# Fitting a nanobody to the helical face of an OmpR/PhoB-type domain protein

This site asks a binder to cover an exposed tryptophan and its nonpolar neighbours while living alongside arginines and glutamates. Burying the nonpolar surface is generally favourable, but polar groups that lose their water need new partners. The target is an OmpR/PhoB-type domain-containing protein from Micromonosporaceae, and the binder is a 116-residue nanobody (VHH).

Target sequence: MAQDELSILLLGPVRACRGDTLLYLGTPRQREVLAVLAMRSGMVMSVAQIVEAIWVGRRPDSVENMVHTYIGRLRRALEPPGHRPALARVLRSTRPGYTLDIPADAVDTIRFEQDVRGARAARSQADLPRSLYLFQRGLTRWSGRALHEATGPLAEAERIRLAELRQDVLEEMTGVRLLLGDIENVVAELRWMLAEHPMRERLWELLLIALGQTSRRAEALTAFQDARTTLADRLGVEPGHRLQDLHRRLLRSEPVTVWPWWERRVPV

Starting binder sequence: QLQLVESGGGLVQAGGSLRLSCTASGSTYNMGWFRQGPGKEREFVAVISRSGSYTDYVDSVKGRFTISRDNAKNTLYLQMNSLKSEDTAVYYCVASLFGLRGYKYWGKGTRVTVSS

Backbone model:
């Protein structure tokens, strides 16, 4: 039943819900064991693999027993009250370890990635409104820093990957919004993103396009000078070819448009 | 979760000044201000990077507003000079965290009313 469906939330604090009910998962280490299993949902994870995913270098002498204890506590949290142990179907003992046996799309990272793939597919079919909708839906799944409080190496690698994917989504969605003519909010978002990542030339390129597609050409020319100064000061480089081409077009009052950088030729 | 508390709003006559403050419950990356005027959509006002080395403003406030931050106090400021009636709005403190690009945490806002 949809109300009884388990959800694992990794795009923020590690949480689990059954329907709309938030489940108590215990300590940060217990939550991290669940996160590791969710990142590998459907796969057998040995105790040694779980330990390697969570601990770097020095380990407690009793770490394997701690993992078994955390599994037991997670089972009590993830099964409904009064559930018989023989009917446990969520966190299974599967030689040589454990399996989180849930639908893959019960994990919000998978739903996010599905939304991203769907948005990219809709964009390739020129269905820009649907592409925008799916990018936005994917972003609404985030409630904070991914895998919050998880400190192990698997969680750190996944956090970095997810943050980079989210950044790609923000840039690609901005391109779609420009193609749809949604300029007013795009400039605000780009200025925000540039404060965080002033050396990302794609953000400067998108800003120049957004400003150049309105009666804000002088602003676009100023933005190019800001980009050049930033790149020189922080990296010791001049702006790349795309940014220089946009500048030349703006100086000549020529049209500027989004080019589909996401469609570059794949070298395979 | 990160919490943001704004203060310093109020009633001021056109041409006057106000200073808004926002205290964050923890360390932040970007911080900035958005505002929503009567019957209008929320709009970007200003942003400042963690180091303070990068700032940007919406054109309508350039030269009149100054954004700054004090990372030791987890506090953001907006100095608003030469206020105009069109600056009347609820001003929202906004912040991001390291490692979560573009995700914004929002305060509840503080009202600024500029009378003619």
């Amino acid at each position: 039943m949809a109300q009884d469906e388990l959800s694992i939330l990794l795009l923020g604090p590690v949480r689990a819900c059954r329907g709309d009910t938030l489940l108590y998962l215990g300590t940060p280490r217990q939550r991290e064991v669940l996160a590791v299993l969710a990142m590998r949902s459907g796969m057998v994870m040995s105790v040694a693999q779980i330990v390697e995913a969570i601990w770097v270098g020095r380990r407690p002498d009793s770490v394997e027993n701690m993992v078994h204890t955390y599994i037991g506590r997670l089972r009590r949290a993830l099964e409904p009250p009064g559930h018989r142990p023989a009917l446990a179907r969520v966190l299974r003992s599967t030689r040589p370890g454990y399996t989180l046996d849930i639908p893959a799309d019960a994990v919000d990272t998978i739903r996010f990635e599905q939304d991203v793939r769907g948005a990219r597919a809709a964009r390739s079919q020129a269905d820009l409104p649907r592409s925008l909708y799916l990018f936005q839906r994917g972003l609404t799944r985030w409630s904070g820093r991914a895998l919050h409080e998880a400190t192990g190496p698997l969680a750190e690698a996944e956090r970095i990957r997810l943050a980079e994917l989210r950044q790609d989504v923000l840039e690609e969605m901005t391109g779609v919004r420009l193609l749809l003519g949604d300029i007013e909010n795009v400039v605000a978002e780009l200025r925000w993103m540039l404060a965080e990542h002033p050396m990302r030339e794609r953000l400067w390129e998108l800003l120049l396009i957004a400003l150049g597609q309105t009666s804000r050409r002088a602003e676009a020319l100023t933005a190019f000078q800001d980009a050049r100064t930033t790149l020189a000061d922080r990296l010791g480089v001049e702006p790349g070819h795309r940014l220089q081409d946009l500048h030349r077009r703006l100086l000549r009052s020529e049209p500027v448009t989004v080019w589909p950088w996401w469609e570059r030729r794949v070298p395979v | 979760q990160l919490q943001l508390v704004e203060s310093g709003g109020g009633l001021v006559q056109a041409g006057g000044s106000l200073r808004l403050s926002c205290t964050a419950s923890g360390s932040t990356y970007n911080m900035g201000w958005f505002r929503q005027g009567p019957g209008k959509e929320r709009e970007f006002v200003a942003v400042i990077s963690r180091s303070g080395s990068y700032t940007d403003y919406v054109d309508s406030v350039k030269g009149r507003f100054t954004i700054s931050r004090d990372n030791a106090k987890n506090t953001l400021y907006l100095q608003m000079n030469s206020l105009k009636s069109e600056d009347t709005a609820v001003y929202y403190c906004v912040a991001s965290l390291f490692g979560l690009r573009g995700y914004k945490y929002w305060g509840k806002g503080t009202r600024v009313t500029v009378s003619s």

All structures and outcomes here are computed from predicted models of the interface, and none is measured. Numbering is sequential along each chain, with no antibody scheme, and every residue numbered above 116 belongs to the target.

At the start, binder Asn30, Phe34, Val47 and Val94 gather around target Trp192, while binder Asp56 forms a salt bridge with Arg191. Each round modifies the parent sequence, meaning the best design so far.

## The CDR3 loop and the approach to Ala195

Round 1 makes the replacement R101N. Binder Arg101 lies against target Gln167, hydrogen bonds to His197 and, through its backbone, to Arg166, and sits near Arg200. R101N probably improves predicted binding, and it is carried forward. Asn101 keeps the Arg166 bond, adds one to the Met193 backbone and takes over a backbone bond to Glu196 from binder Gly102. These bonds, along with less repulsion from Arg200, may explain the gain.

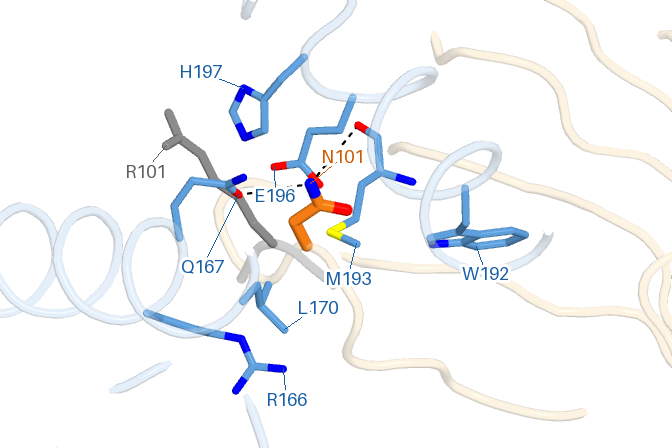
R101N among target Arg166, Met193, Glu196 and His197, with the old side chain gray, the new one orange and target residues blue. Throughout, dashed lines are the polar contacts of just the one model drawn; only those that persist from model to model count as bonds in the text.

Round 2 combines S49T and S96Q. Binder Ser49 rests on target Ala195, and Ser96 grazes Trp192 and Glu196. After these replacements, the predicted affinity is far lower. The binder cannot be placed reliably. Crowding is plausible, but neither change can be singled out.

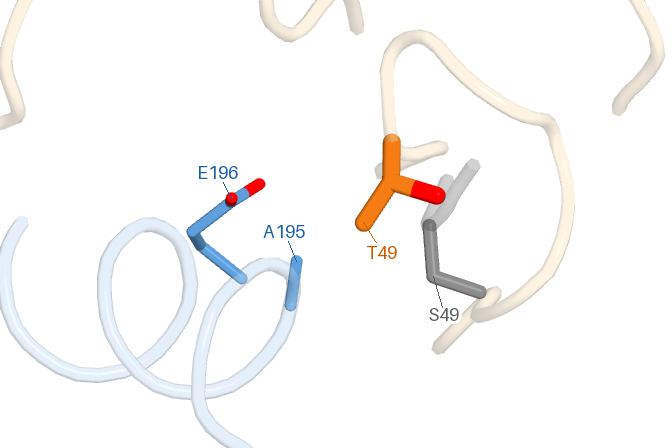
S49T beside target Ala195 and Glu196.

Round 3 tries L100R, where the binder's leucine nestles against target Trp142, Gly144, Arg145 and Arg166. With L100R in place, the binder is predicted to underperform the parent sequence by a wide margin. No dependable pose emerges, perhaps because a positive charge is unwelcome between the target's arginines.

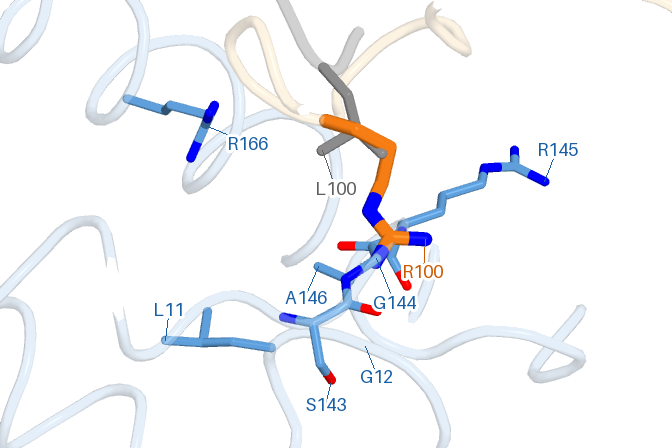
L100R laid onto the earlier design's pose, near target Gly144, Arg145 and Arg166.

Round 4 models S96R, replacing the binder serine at the edge of Trp192 and Glu196, and it appears to impair binding severely. The arrangement of the complex becomes uncertain. Arginine may be too large here, even with acidic residues nearby.

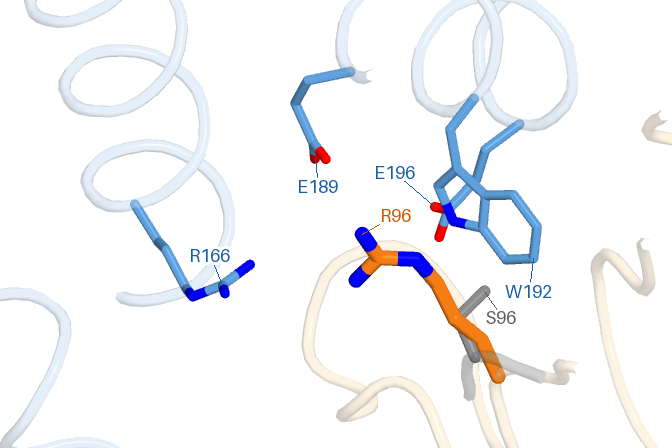
S96R with target Arg166, Glu189, Trp192 and Glu196.

Round 5 adds a methyl group to the same lightly contacting serine with S96T. This probably impairs computed binding. Thr96 presses more fully on Trp192, but binder Asn101 loses its bond to the Met193 backbone. Even modest bulk at position 96 may shift the loop.

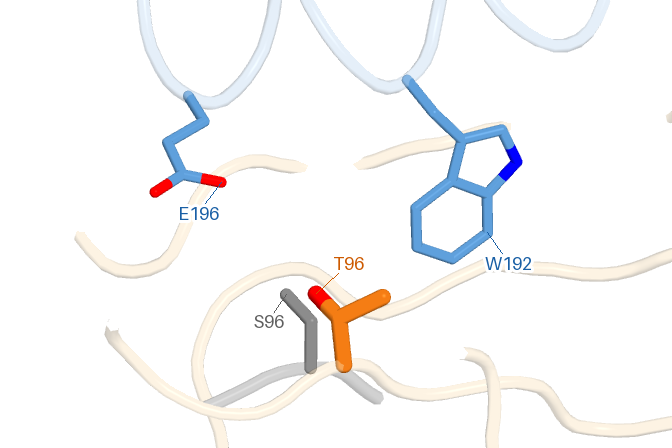
S96T next to target Trp192 and Glu196.

## The rim near Arg145 and Arg234

Round 6 pairs S51D with L97E. Binder Ser51 only brushes target Arg234, and Leu97 has no consistent partner. After both replacements, the predicted affinity is higher, and they join R101N in the parent sequence. Asp51 still brushes Arg234, while Glu97 just reaches Arg145 and Glu196. Attraction to the arginines could contribute, but such faint contacts do not establish which change matters.

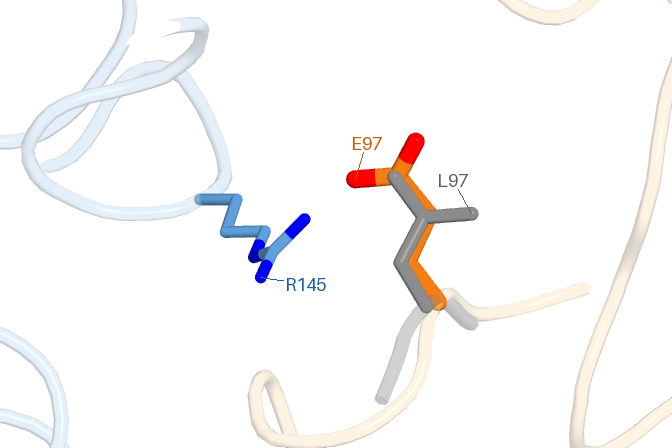
L97E near target Arg145.

## Around Trp192

Round 7 introduces G32W at a binder glycine in marginal contact with Trp192. With G32W in place, the binder is expected to fall far short of the parent sequence. The model finds no convincing placement, which suggests there is no room for another indole ring.

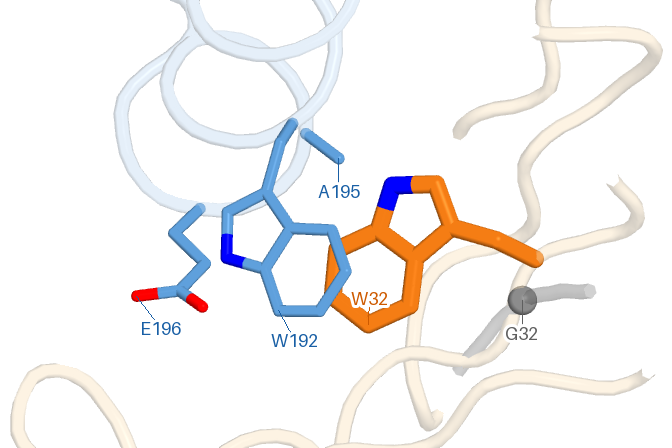
G32W with target Trp192, Ala195 and Glu196.

Round 8 models A95I, at a binder alanine that also skims Trp192, and it appears to impair binding. Isoleucine gains no real contact, and binder Asn101 loses its bond to the Met193 backbone. Extra bulk at the base of CDR3 may disturb the loop indirectly.

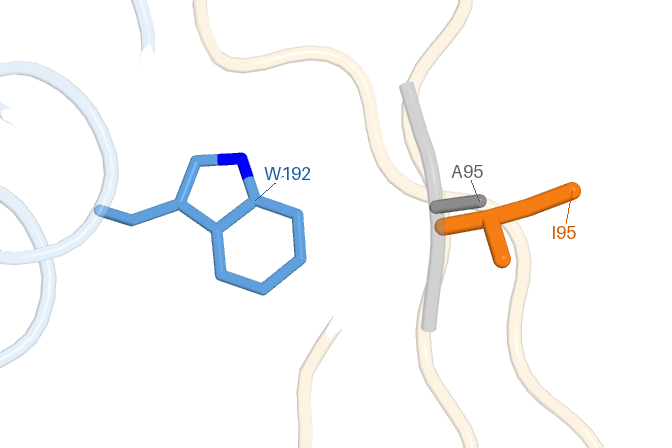
A95I beside target Trp192.

Round 9 tests N30M. Binder Asn30 lies over Trp192, Ala195 and Glu196, hydrogen bonding to the backbones of Trp192 and Glu196. N30M probably weakens modelled binding. Methionine still touches Trp192 and Ala195 but makes neither bond, and binder Tyr54 leaves Leu194 and Trp204. Nonpolar contact seems a poor substitute for the amide.

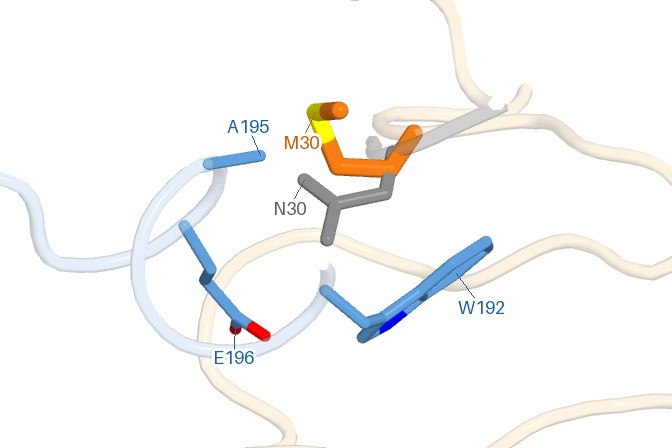
N30M against target Trp192, Ala195 and Glu196.

Round 10 makes V47Y, where the binder's valine sits against Trp192 and Ala195. After V47Y, the computed affinity is much lower. Tyrosine contacts Arg191 and Trp192, while binder Asn30 loses its hold on Ala195 and Glu196. The large ring may displace the binder along the helix, at a cost that a new salt bridge from binder Glu97 to Arg145 does not repay.

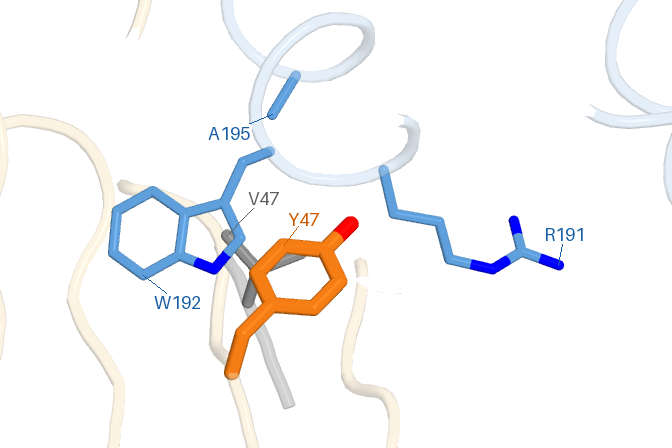
V47Y with target Arg191, Trp192 and Ala195.

Round 11 combines N30L and A95I, replacing the binder asparagine that bonds to the helix backbone and the alanine that skims Trp192. With both in place, the binder is predicted to underperform the parent sequence. Leu30 covers the same residues as asparagine without its hydrogen bonds, although CDR3 gains bonds elsewhere. Because A95I is unfavourable alone, leucine's share is unclear.

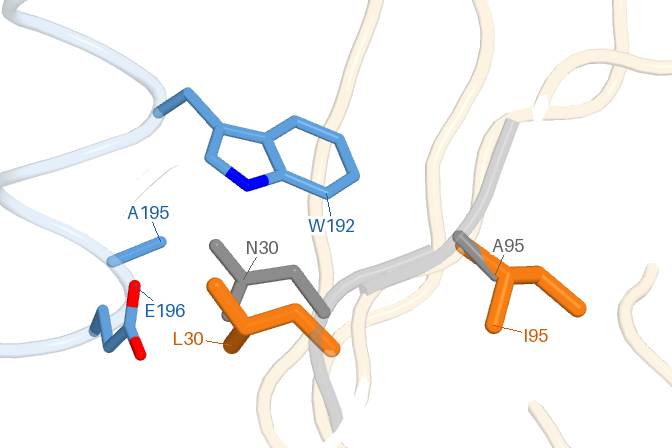
N30L and A95I around target Trp192, Ala195 and Glu196.

## Between Arg166 and Met193

Round 12 turns to binder Gly102, which has only glancing contact with Arg166 and Trp192. The modelled replacement is G102T, and it appears to enhance binding greatly, so it enters the parent sequence. Thr102 hydrogen bonds to Arg166 and fits against Leu170 and Met193. Its hydroxyl and methyl groups likely suit this mixed polar and nonpolar patch, outweighing the lost bonds from binder Asn30 to the Glu196 backbone and from binder Ser53 to Arg234.

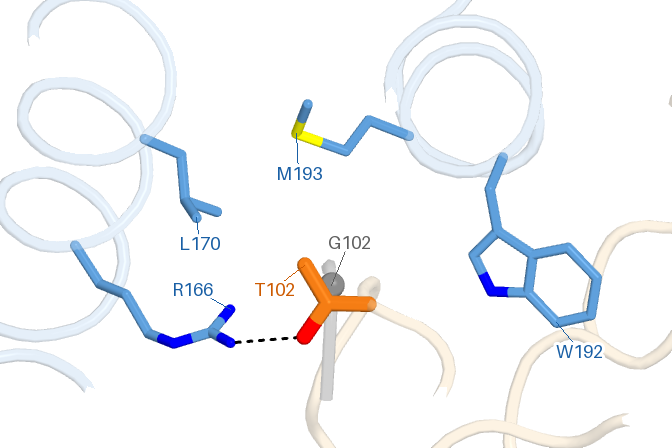
G102T among target Arg166, Leu170, Trp192 and Met193.

## Glu196 and the loop around Ser143

Round 13 pairs S49L with E97D. In the parent sequence, binder Ser49 now lightly touches Ala195 and Glu196, and Glu97 leans on Ser143. The pair probably impairs predicted binding sharply. No reliable pose results, so crowding by leucine and the shorter reach of aspartate both remain possible causes.

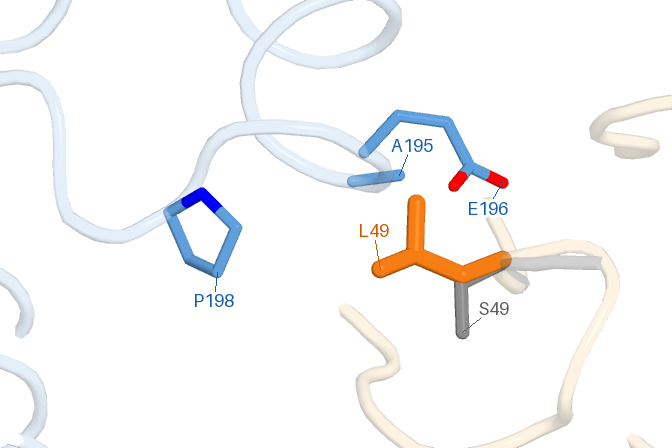
S49L laid onto the earlier design's pose, near target Ala195, Glu196 and Pro198.

Round 14 removes a side chain with N30G. Binder Asn30 still bonds to the Trp192 backbone and contacts Trp192 and Glu196. After N30G, the expected affinity is far lower. Glycine offers only a backbone bond to Glu196, and binder Tyr29, Glu97 and Phe98 also lose interactions. Taken with methionine and leucine, this suggests that asparagine supplies both shape and a hydrogen bond that positions the binder.

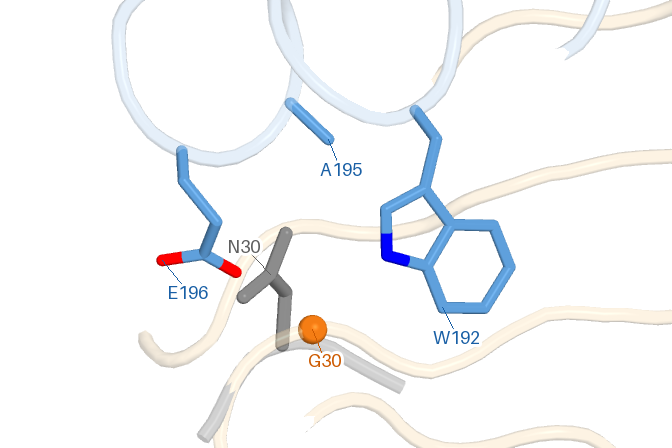
N30G beside target Trp192, Ala195 and Glu196.

Round 15 combines Y29R and G99Q. Binder Tyr29 rests on Glu196, and Gly99 grazes Arg145. With these in place, the binder is predicted to underperform the parent sequence. Arg29 forms a salt bridge with Glu196, but binder Asn30 and Arg50 lose their contacts with that glutamate, and Gln99 hardly engages Arg145 or His148. The salt bridge may merely displace useful interactions, or the loop may need glycine's flexibility.

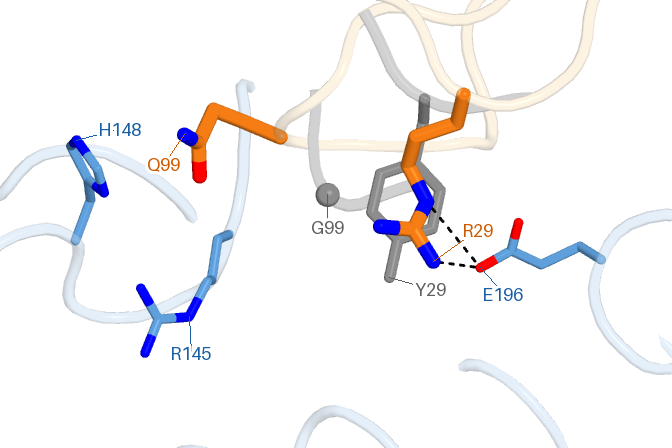
Y29R and G99Q with target Arg145, His148 and Glu196.

## The CDR3 tip from Trp142 to His197

Round 16 concerns binder Leu100, seated against Trp142, Gly144 and Arg166. What is modelled is L100I, and it appears to impair binding. Isoleucine touches the same residues, but binder Asn101 trades its Arg166 bond for one to Trp192, and binder Glu97 leaves Ser143. Branching closer to the backbone may reshape the loop.

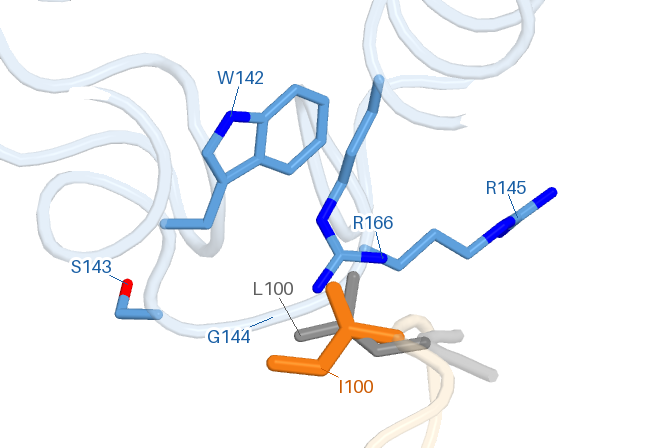
L100I among target Trp142, Gly144 and Arg166.

Round 17 tests N101Y. Binder Asn101 now hydrogen bonds to Arg166, Gln167 and His197 and lies against Glu196. N101Y probably reduces predicted binding. Tyrosine contacts Leu170, Glu196 and His197 without those bonds. As with arginine, a larger side chain seems to fit this polar spot less well than a compact amide.

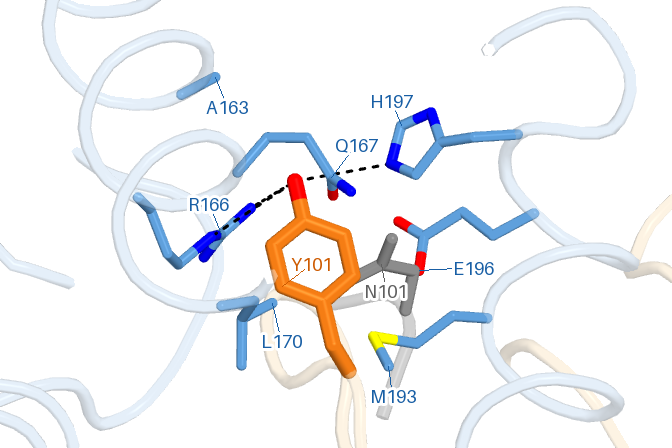
N101Y with target Arg166, Gln167, Leu170, Glu196 and His197.

## The whole interface

The best design is the one from round 12, carrying S51D, L97E, R101N and G102T. It is predicted to bind far better than the start, and its interface is modelled with confidence.

Final binder sequence: QLQLVESGGGLVQAGGSLRLSCTASGSTYNMGWFRQGPGKEREFVAVISRDGSYTDYVDSVKGRFTISRDNAKNTLYLQMNSLKSEDTAVYYCVASEFGLNTYKYWGKGTRVTVSS

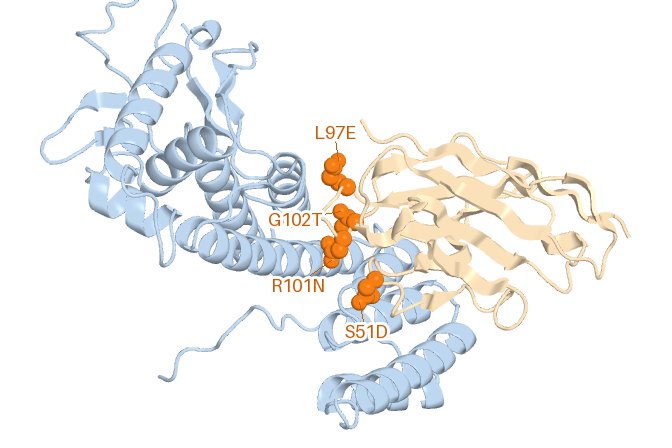
The final complex, with the target pale blue, the binder pale orange and side chains that differ from the start as orange spheres.

The predictions favour a closely fitted CDR3 tip on the binder: leucine at 100 against target Trp142 and Arg166, asparagine at 101 for hydrogen bonding, and threonine at 102 to meet both Arg166 and the nonpolar Leu170 and Met193. On the Trp192 helix, they favour asparagine at binder position 30 and compact valine at 47. Binder Phe34, Phe44, Val94 and the Asp56 salt bridge to Arg191 also line this helix, though none is varied here. Acidic residues at binder positions 51 and 97 are supported only as a pair.

The models argue against added bulk at binder positions 32, 47, 95 and 96, and possibly at 49, which changes only alongside other positions. They also disfavour arginine or isoleucine at 100, and trading the amides at 30 and 101 for larger hydrophobic groups. Overall, they prefer modest side chains that meet the target's polar groups without crowding Trp192.